Client: What chemical problem does this site pose?

Consultant: The target, a nuclear transport factor 2 family protein from an unclassified Sphingobium, presents greasy side chains bordered by charged ones, mostly acidic. A binder must cover the former without stranding the latter. The structures and binding effects here are all computed, and may be mistaken.

Client: The target sequence is MGRIAETVAPMTDSVLGPRSAADTAADIARSRQQIAELTLAYCRGVDRADEALLKSIFHDDSIVVSGAFDGNGHQFAVEICAIVRAVFDQTLHSIDHQWIEVTGDTAMGETYVVAVSTMTDLDRGKSEMLTGGRYLDRFTRRDGVWKFAARTFVSEWSRVDGTSCTDDAPSAMQGLGDHPAARWH

The starting minibinder, our initial baseline, is SREERVRVFRRIMPRKLRAALQERKDAGDEDGLEEVKTTFRNAANYVAIIFDGDEADEFREEIREIIDDA

Modelled complex:
Amino acid sequence: MGRIAETVAPMTDSVLGPRSAADTAADIARSRQQIAELTLAYCRGVDRADEALLKSIFHDDSIVVSGAFDGNGHQFAVEICAIVRAVFDQTLHSIDHQWIEVTGDTAMGETYVVAVSTMTDLDRGKSEMLTGGRYLDRFTRRDGVWKFAARTFVSEWSRVDGTSCTDDAPSAMQGLGDHPAARWH
Amino acid sequence: SREERVRVFRRIMPRKLRAALQERKDAGDEDGLEEVKTTFRNAANYVAIIFDGDEADEFREEIREIIDDA
């Protein structure tokens, strides 16, 4: 007694058998790699203020929500690059772990990120802003090409420090004070 | 604190803005002048949203006043 065709719809056709399932698995694997590369290209694009690169990874009708920006992804590319060039000496987007789910020609992603931005603060040397959070993404494949359809940045924490002094004295690390780890050393 | 973070931007960005505006004025670069105004208006809005609070609003207003005076 074989499987009911309704539970494995159109799998009764030999043309659609195991090769079709293997083709699907391979397509998902390629798609996941291509999507991960888009998230890395975003970081490179922002950190180098590369507007053309950013536009190339966003669909022309894509949407970005990040900070005060809520609008078209290509317009975001213009604005964020101008801000980065004008305000910061350097930025570095450090991608942490990701969760990417591919379904046919659509995908969803969650990317953890810590971004470091450096600013010249003449009275105090340099200041650094650290921002931690997540990118919540949607992707679509159109004409065989994956791009961002939407990206939302959810800021979860941030810190701004002055760095006019570089003395991170080893004694601060050796003298734990009230730090919870002091109970173990 | 949020107030401490905004105070860093209140210190840094007005100086950068005034310097950038003056540089374009000295060069007679009218297109560059308008680009500086637009960029810093957007950056001030960006900072105001991230940090929130009365000081972020005051910062946004300070940036706007500098732009309007230029």

Binder Asn42, in helix 2, rests against target Glu79. What is your verdict on Asn42→Leu?

Consultant: Unfavourable; predicted binding drops sharply. Leucine touches Glu79 and adds target Ile83, but a hydrocarbon probably makes a poor neighbour for the carboxylate.

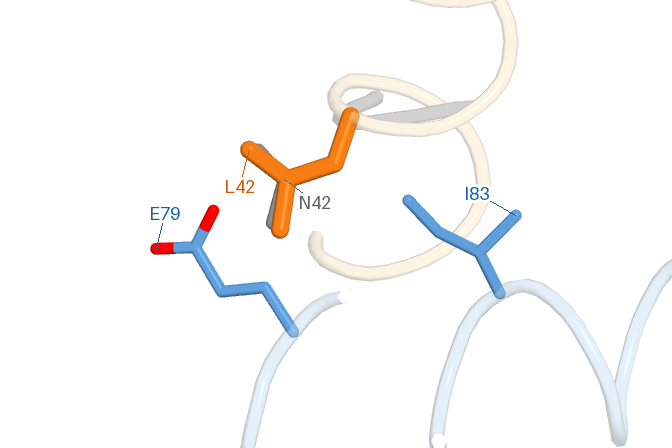
Asn42→Leu beside Glu79 and Ile83, with the old side chain gray, the new one orange and target residues blue. In every panel, a dashed line is a polar contact in that particular model; the text goes by what most predictions agree on, which may be fewer bonds.

Client: How would binding shift with Asn42→Asp, at that same Glu79 contact?

Consultant: It would likely weaken greatly, and no reliable pose emerges. Aspartate keeps the shape but adds a charge that may repel Glu79. Together, these variants suggest the position suits a neutral, polar group.

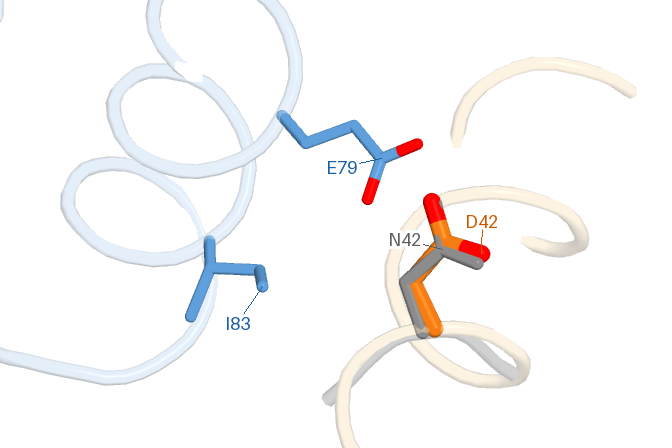
Asn42→Asp overlaid on the baseline pose, near target Glu79 and Ile83.

Client: Binder Phe9 touches target Met119 and Met129, Arg11 pairs with Asp121, Lys16 meets Val87, and Tyr46 meets Gly67. Will Phe9→Leu, Arg11→Lys, Lys16→His and Tyr46→Phe together engage the target more strongly?

Consultant: No, far less strongly, by prediction. The placement becomes uncertain, and no one mutation can be blamed.

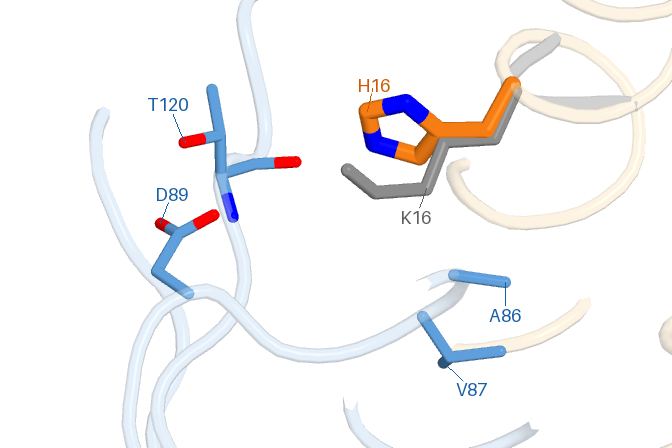
Lys16→His overlaid on the baseline pose, near target Val87 and Asp89.

Client: Besides Arg11's salt bridge, binder Ala43 contacts target Ile83, Ile49 contacts Gly67 and Ala68, and Phe51 contacts Met129 and Val160. Do Arg11→Leu, Ala43→Ser, Ile49→Leu and Phe51→Glu reduce the hold?

Consultant: Yes, the predicted hold is much reduced, with no dependable pose. Losing a salt bridge and putting charge against greasy residues are both plausible causes.

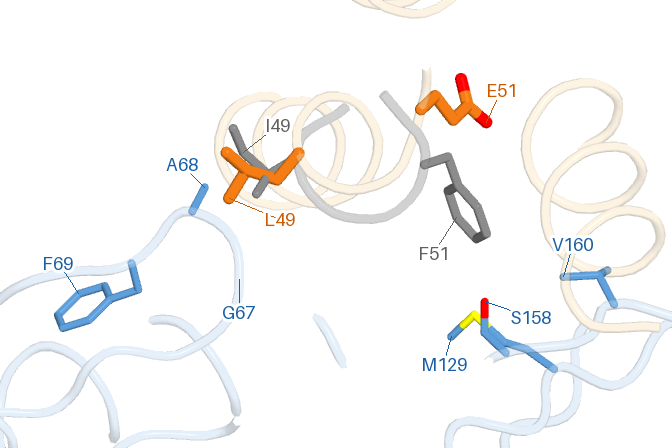
Ile49→Leu and Phe51→Glu overlaid on the baseline pose, near target Ala68, Met129 and Val160.

Client: Binder Val8, in helix 1, leans on target Val160. Would Val8→Asn bind better or worse than the baseline?

Consultant: Better, in the prediction, so this becomes the baseline. Asn8 only grazes target Asp121 and Arg124, but the pose moves. Binder Arg5 trades its hydrogen bonds to Ser158 for one to Val160's backbone, and Phe9 gains Ser127. The benefit may come from that repositioning.

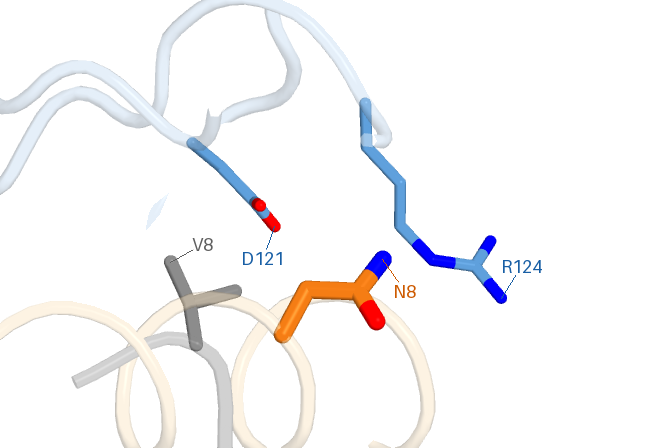
Val8→Asn near target Asp121 and Arg124, with the earlier binder overlaid on the variant's pose.

Client: Binder Arg5 now bonds to Val160, Phe9 covers both target methionines, Arg15 pairs with Asp121 and Asp123, and Phe59 has no lasting contact. How do you judge Arg5→Asp, Phe9→Met, Arg15→Lys and Phe59→Leu?

Consultant: Unfavourably; computed binding falls steeply. Asp5 keeps the backbone bond, but the pose shifts, Lys15 pairs only with Asp123, and binder Ile50 leaves Met129 and Val160. Thinner cover of that greasy patch may contribute.

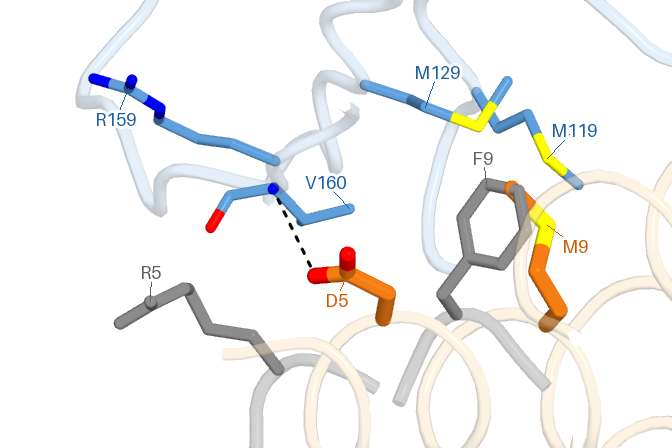
Phe9→Met and Arg5→Asp near target Met119, Met129 and Val160, with the earlier binder overlaid on the variant's pose.

Client: How would binding respond to Arg15→Lys alone, where the arginine bridges those two aspartates?

Consultant: It would probably not shift, and the baseline stays. Lysine keeps both salt bridges, suggesting that either positive side chain serves.

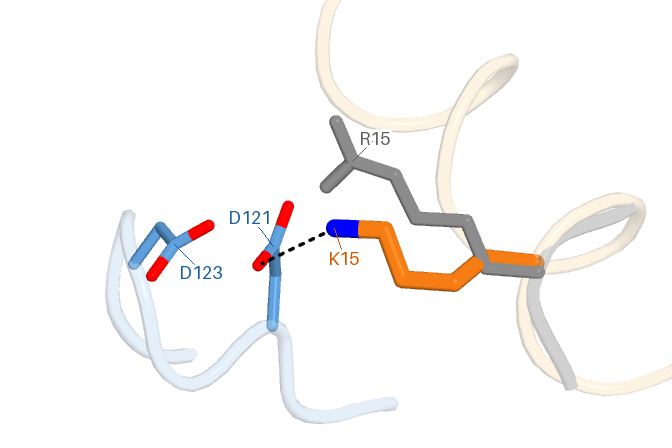
Arg15→Lys beside target Asp121 and Asp123.

Client: Binder Arg11 pairs with target Asp121, Thr39 touches Ala82 and Ile83, Tyr46 touches Phe88, and Ile50 touches Met129 and Val160. Will Arg11→Gln, Thr39→Leu, Tyr46→Met and Ile50→Thr strengthen engagement?

Consultant: No, it is predicted to be far weaker. Gln11 loses the salt bridge, while the others keep their partners, Leu39 adding Ala86 and Met46 adding Ala68. The lost charge pair or the more polar Thr50 might outweigh those gains.

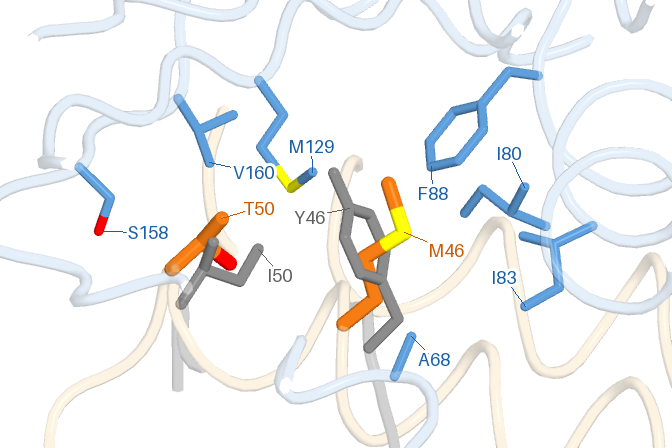
Tyr46→Met and Ile50→Thr near target Ala68, Phe88, Met129 and Val160.

Client: Binder Lys16 lies against target Val87 and pairs with Asp89. Does Lys16→Leu loosen the hold?

Consultant: Yes, severely in the model, which finds no convincing pose. Lysine probably does two jobs, its carbon chain covering Val87 and its amine meeting Asp89. Leucine can do only the first.

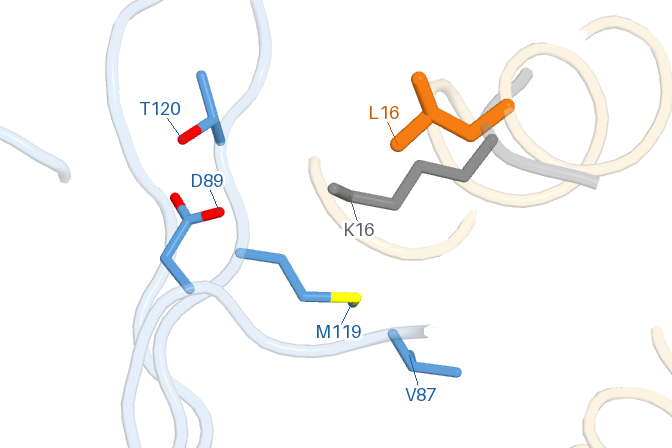
Lys16→Leu overlaid on the baseline pose, near target Val87 and Asp89.

Client: Binder Glu4 has no regular partner, Arg15 bridges the aspartates, Phe40 touches target Val87, and Asn42 now hydrogen-bonds to Glu79. Would Glu4→Asp, Arg15→Gln, Phe40→Leu and Asn42→Asp bind better or worse?

Consultant: Much worse than the baseline, as computed, with no trustworthy pose. Asn42→Asp already fared badly alone, and neutralising position 15 may add to the cost.

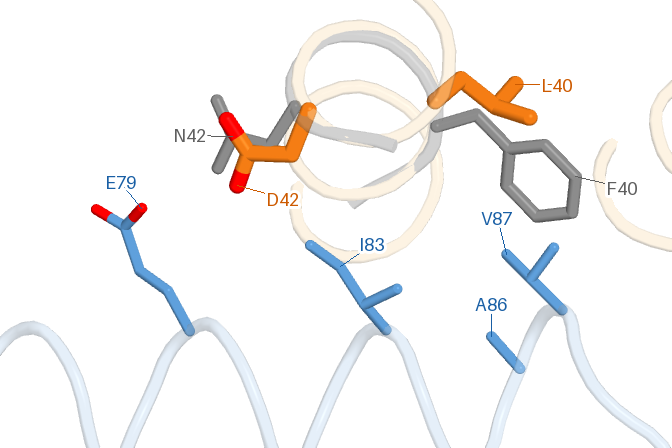
Asn42→Asp and Phe40→Leu overlaid on the baseline pose, near target Glu79 and Val87.

Client: Binder Arg5 bonds to Val160's backbone, Arg11 pairs with Asp121 but sits near target Arg124, Met13 brushes Val87, and Ala20 has no stable contact. What is the verdict on Arg5→Asn, Arg11→Glu, Met13→Phe and Ala20→Gln?

Consultant: Favourable; predicted binding rises, and all four enter the baseline. Asn5 hydrogen-bonds to the backbones of Val160 and Gly162, and Gln20 to that of Ala86. Glu11 turns a likely repulsion from Arg124 into a salt bridge, while Phe13 covers Val87 and Met119, though Phe9 leaves Met129. Any of the four could supply the gain.

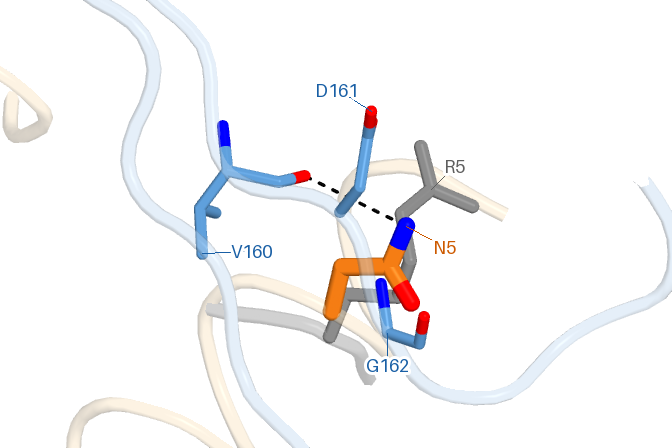
Arg5→Asn beside target Val160, Asp161 and Gly162.

Client: Binder Phe9 contacts target Met119 and Val160, Lys16 pairs with Asp89, Thr39 meets Ala82 and Ile83, and Asn42 bonds to Glu79. How would binding change with Phe9→Tyr, Lys16→Tyr, Thr39→Phe and Asn42→Tyr?

Consultant: It would likely weaken drastically, and the pose is unresolved. Larger rings may crowd the interface, and Lys16's charge is gone.

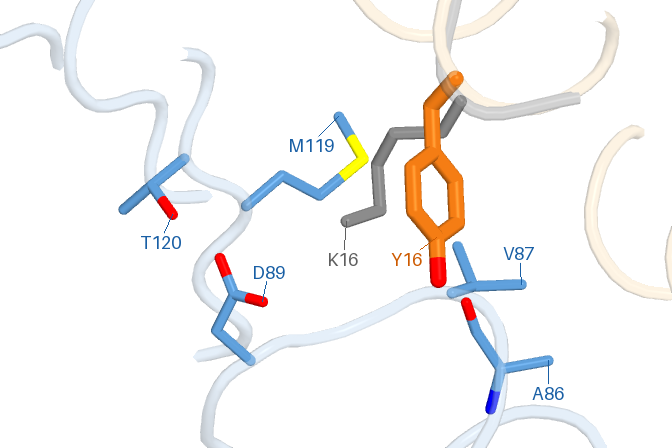
Lys16→Tyr overlaid on the baseline pose, near target Val87, Asp89 and Met119.

Client: Binder Phe9 has those same partners, Glu11 pairs with target Arg124, Ala43 touches Ile83, and Val47 touches Met129. Will Phe9→Asn, Glu11→Tyr, Ala43→Leu and Val47→Arg tighten binding?

Consultant: No, it is expected to be far looser, with no credible placement. Possibly the polar replacements at 9 and 47 suit the methionines poorly, though neither is isolated.

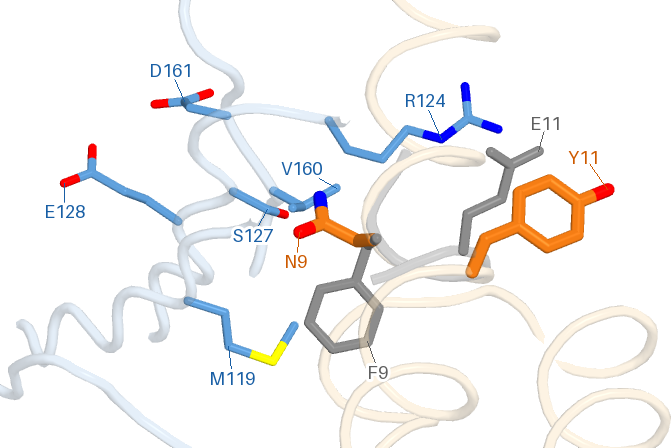
Phe9→Asn and Glu11→Tyr overlaid on the baseline pose, near target Met119, Arg124 and Val160.

Client: Alongside those Phe9 and Glu11 contacts, binder Phe13 covers target Val87 and Met119, and Tyr46 now meets Ile83. Do Phe9→Met, Glu11→Pro, Phe13→Gln and Tyr46→Asn weaken the hold?

Consultant: Yes, the modelled hold is greatly reduced and the pose doubtful. Three aromatic rings disappear, and proline may disrupt helix 1.

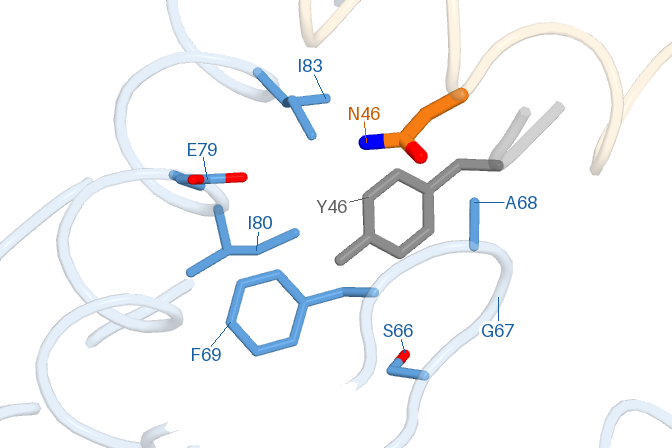
Tyr46→Asn near target Ala68, Phe69 and Ile83.

Client: Binder Arg41, in helix 2, makes no consistent target contact. Is Arg41→Leu better or worse?

Consultant: Neither; predicted binding is about the same, so Arg41 stays. Leucine also finds no partner, which probably explains it.

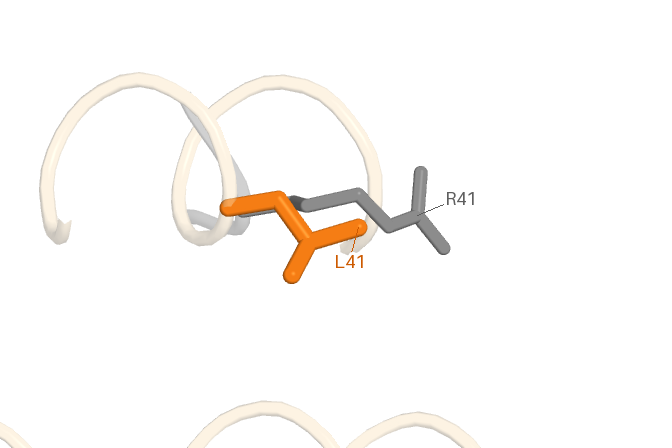
Arg41→Leu, with no target residue close enough to draw.

Client: Which design is best overall?

Consultant: The one carrying Val8→Asn, Arg5→Asn, Arg11→Glu, Met13→Phe and Ala20→Gln. It is predicted to bind far better than the start, with a confidently modelled interface. Its sequence is SREENVRNFREIFPRKLRAQLQERKDAGDEDGLEEVKTTFRNAANYVAIIFDGDEADEFREEIREIIDDA

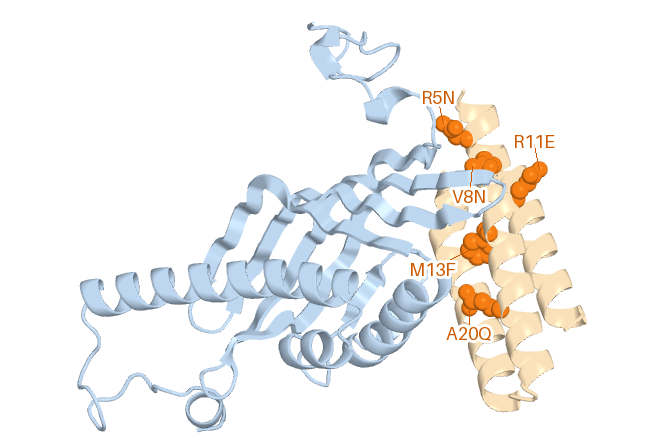
The final complex, with the target pale blue, the binder pale orange and side chains that differ from the start as orange spheres.

Client: So what does this target want from a binder?

Consultant: The predictions favour hydrophobic cover of target Ile83, Val87, Met119, Met129 and Val160, supplied by binder Phe9, Ile12, Phe13, Phe40, Ala43, Tyr46, Val47 and Ile50. Around that, they favour matched polar partners. Single mutations support lysine at 16 for Asp89, a neutral amide at 42 for Glu79, either arginine or lysine at 15 for the aspartates, and asparagine over valine at 8. Glu11 facing Arg124, and the backbone bonds from Asn5 and Gln20, are supported only as a group with Phe13.

The predictions argue against an acid or leucine beside Glu79, against removing the charge at 16 and, less certainly, against polar replacements over the greasy patch.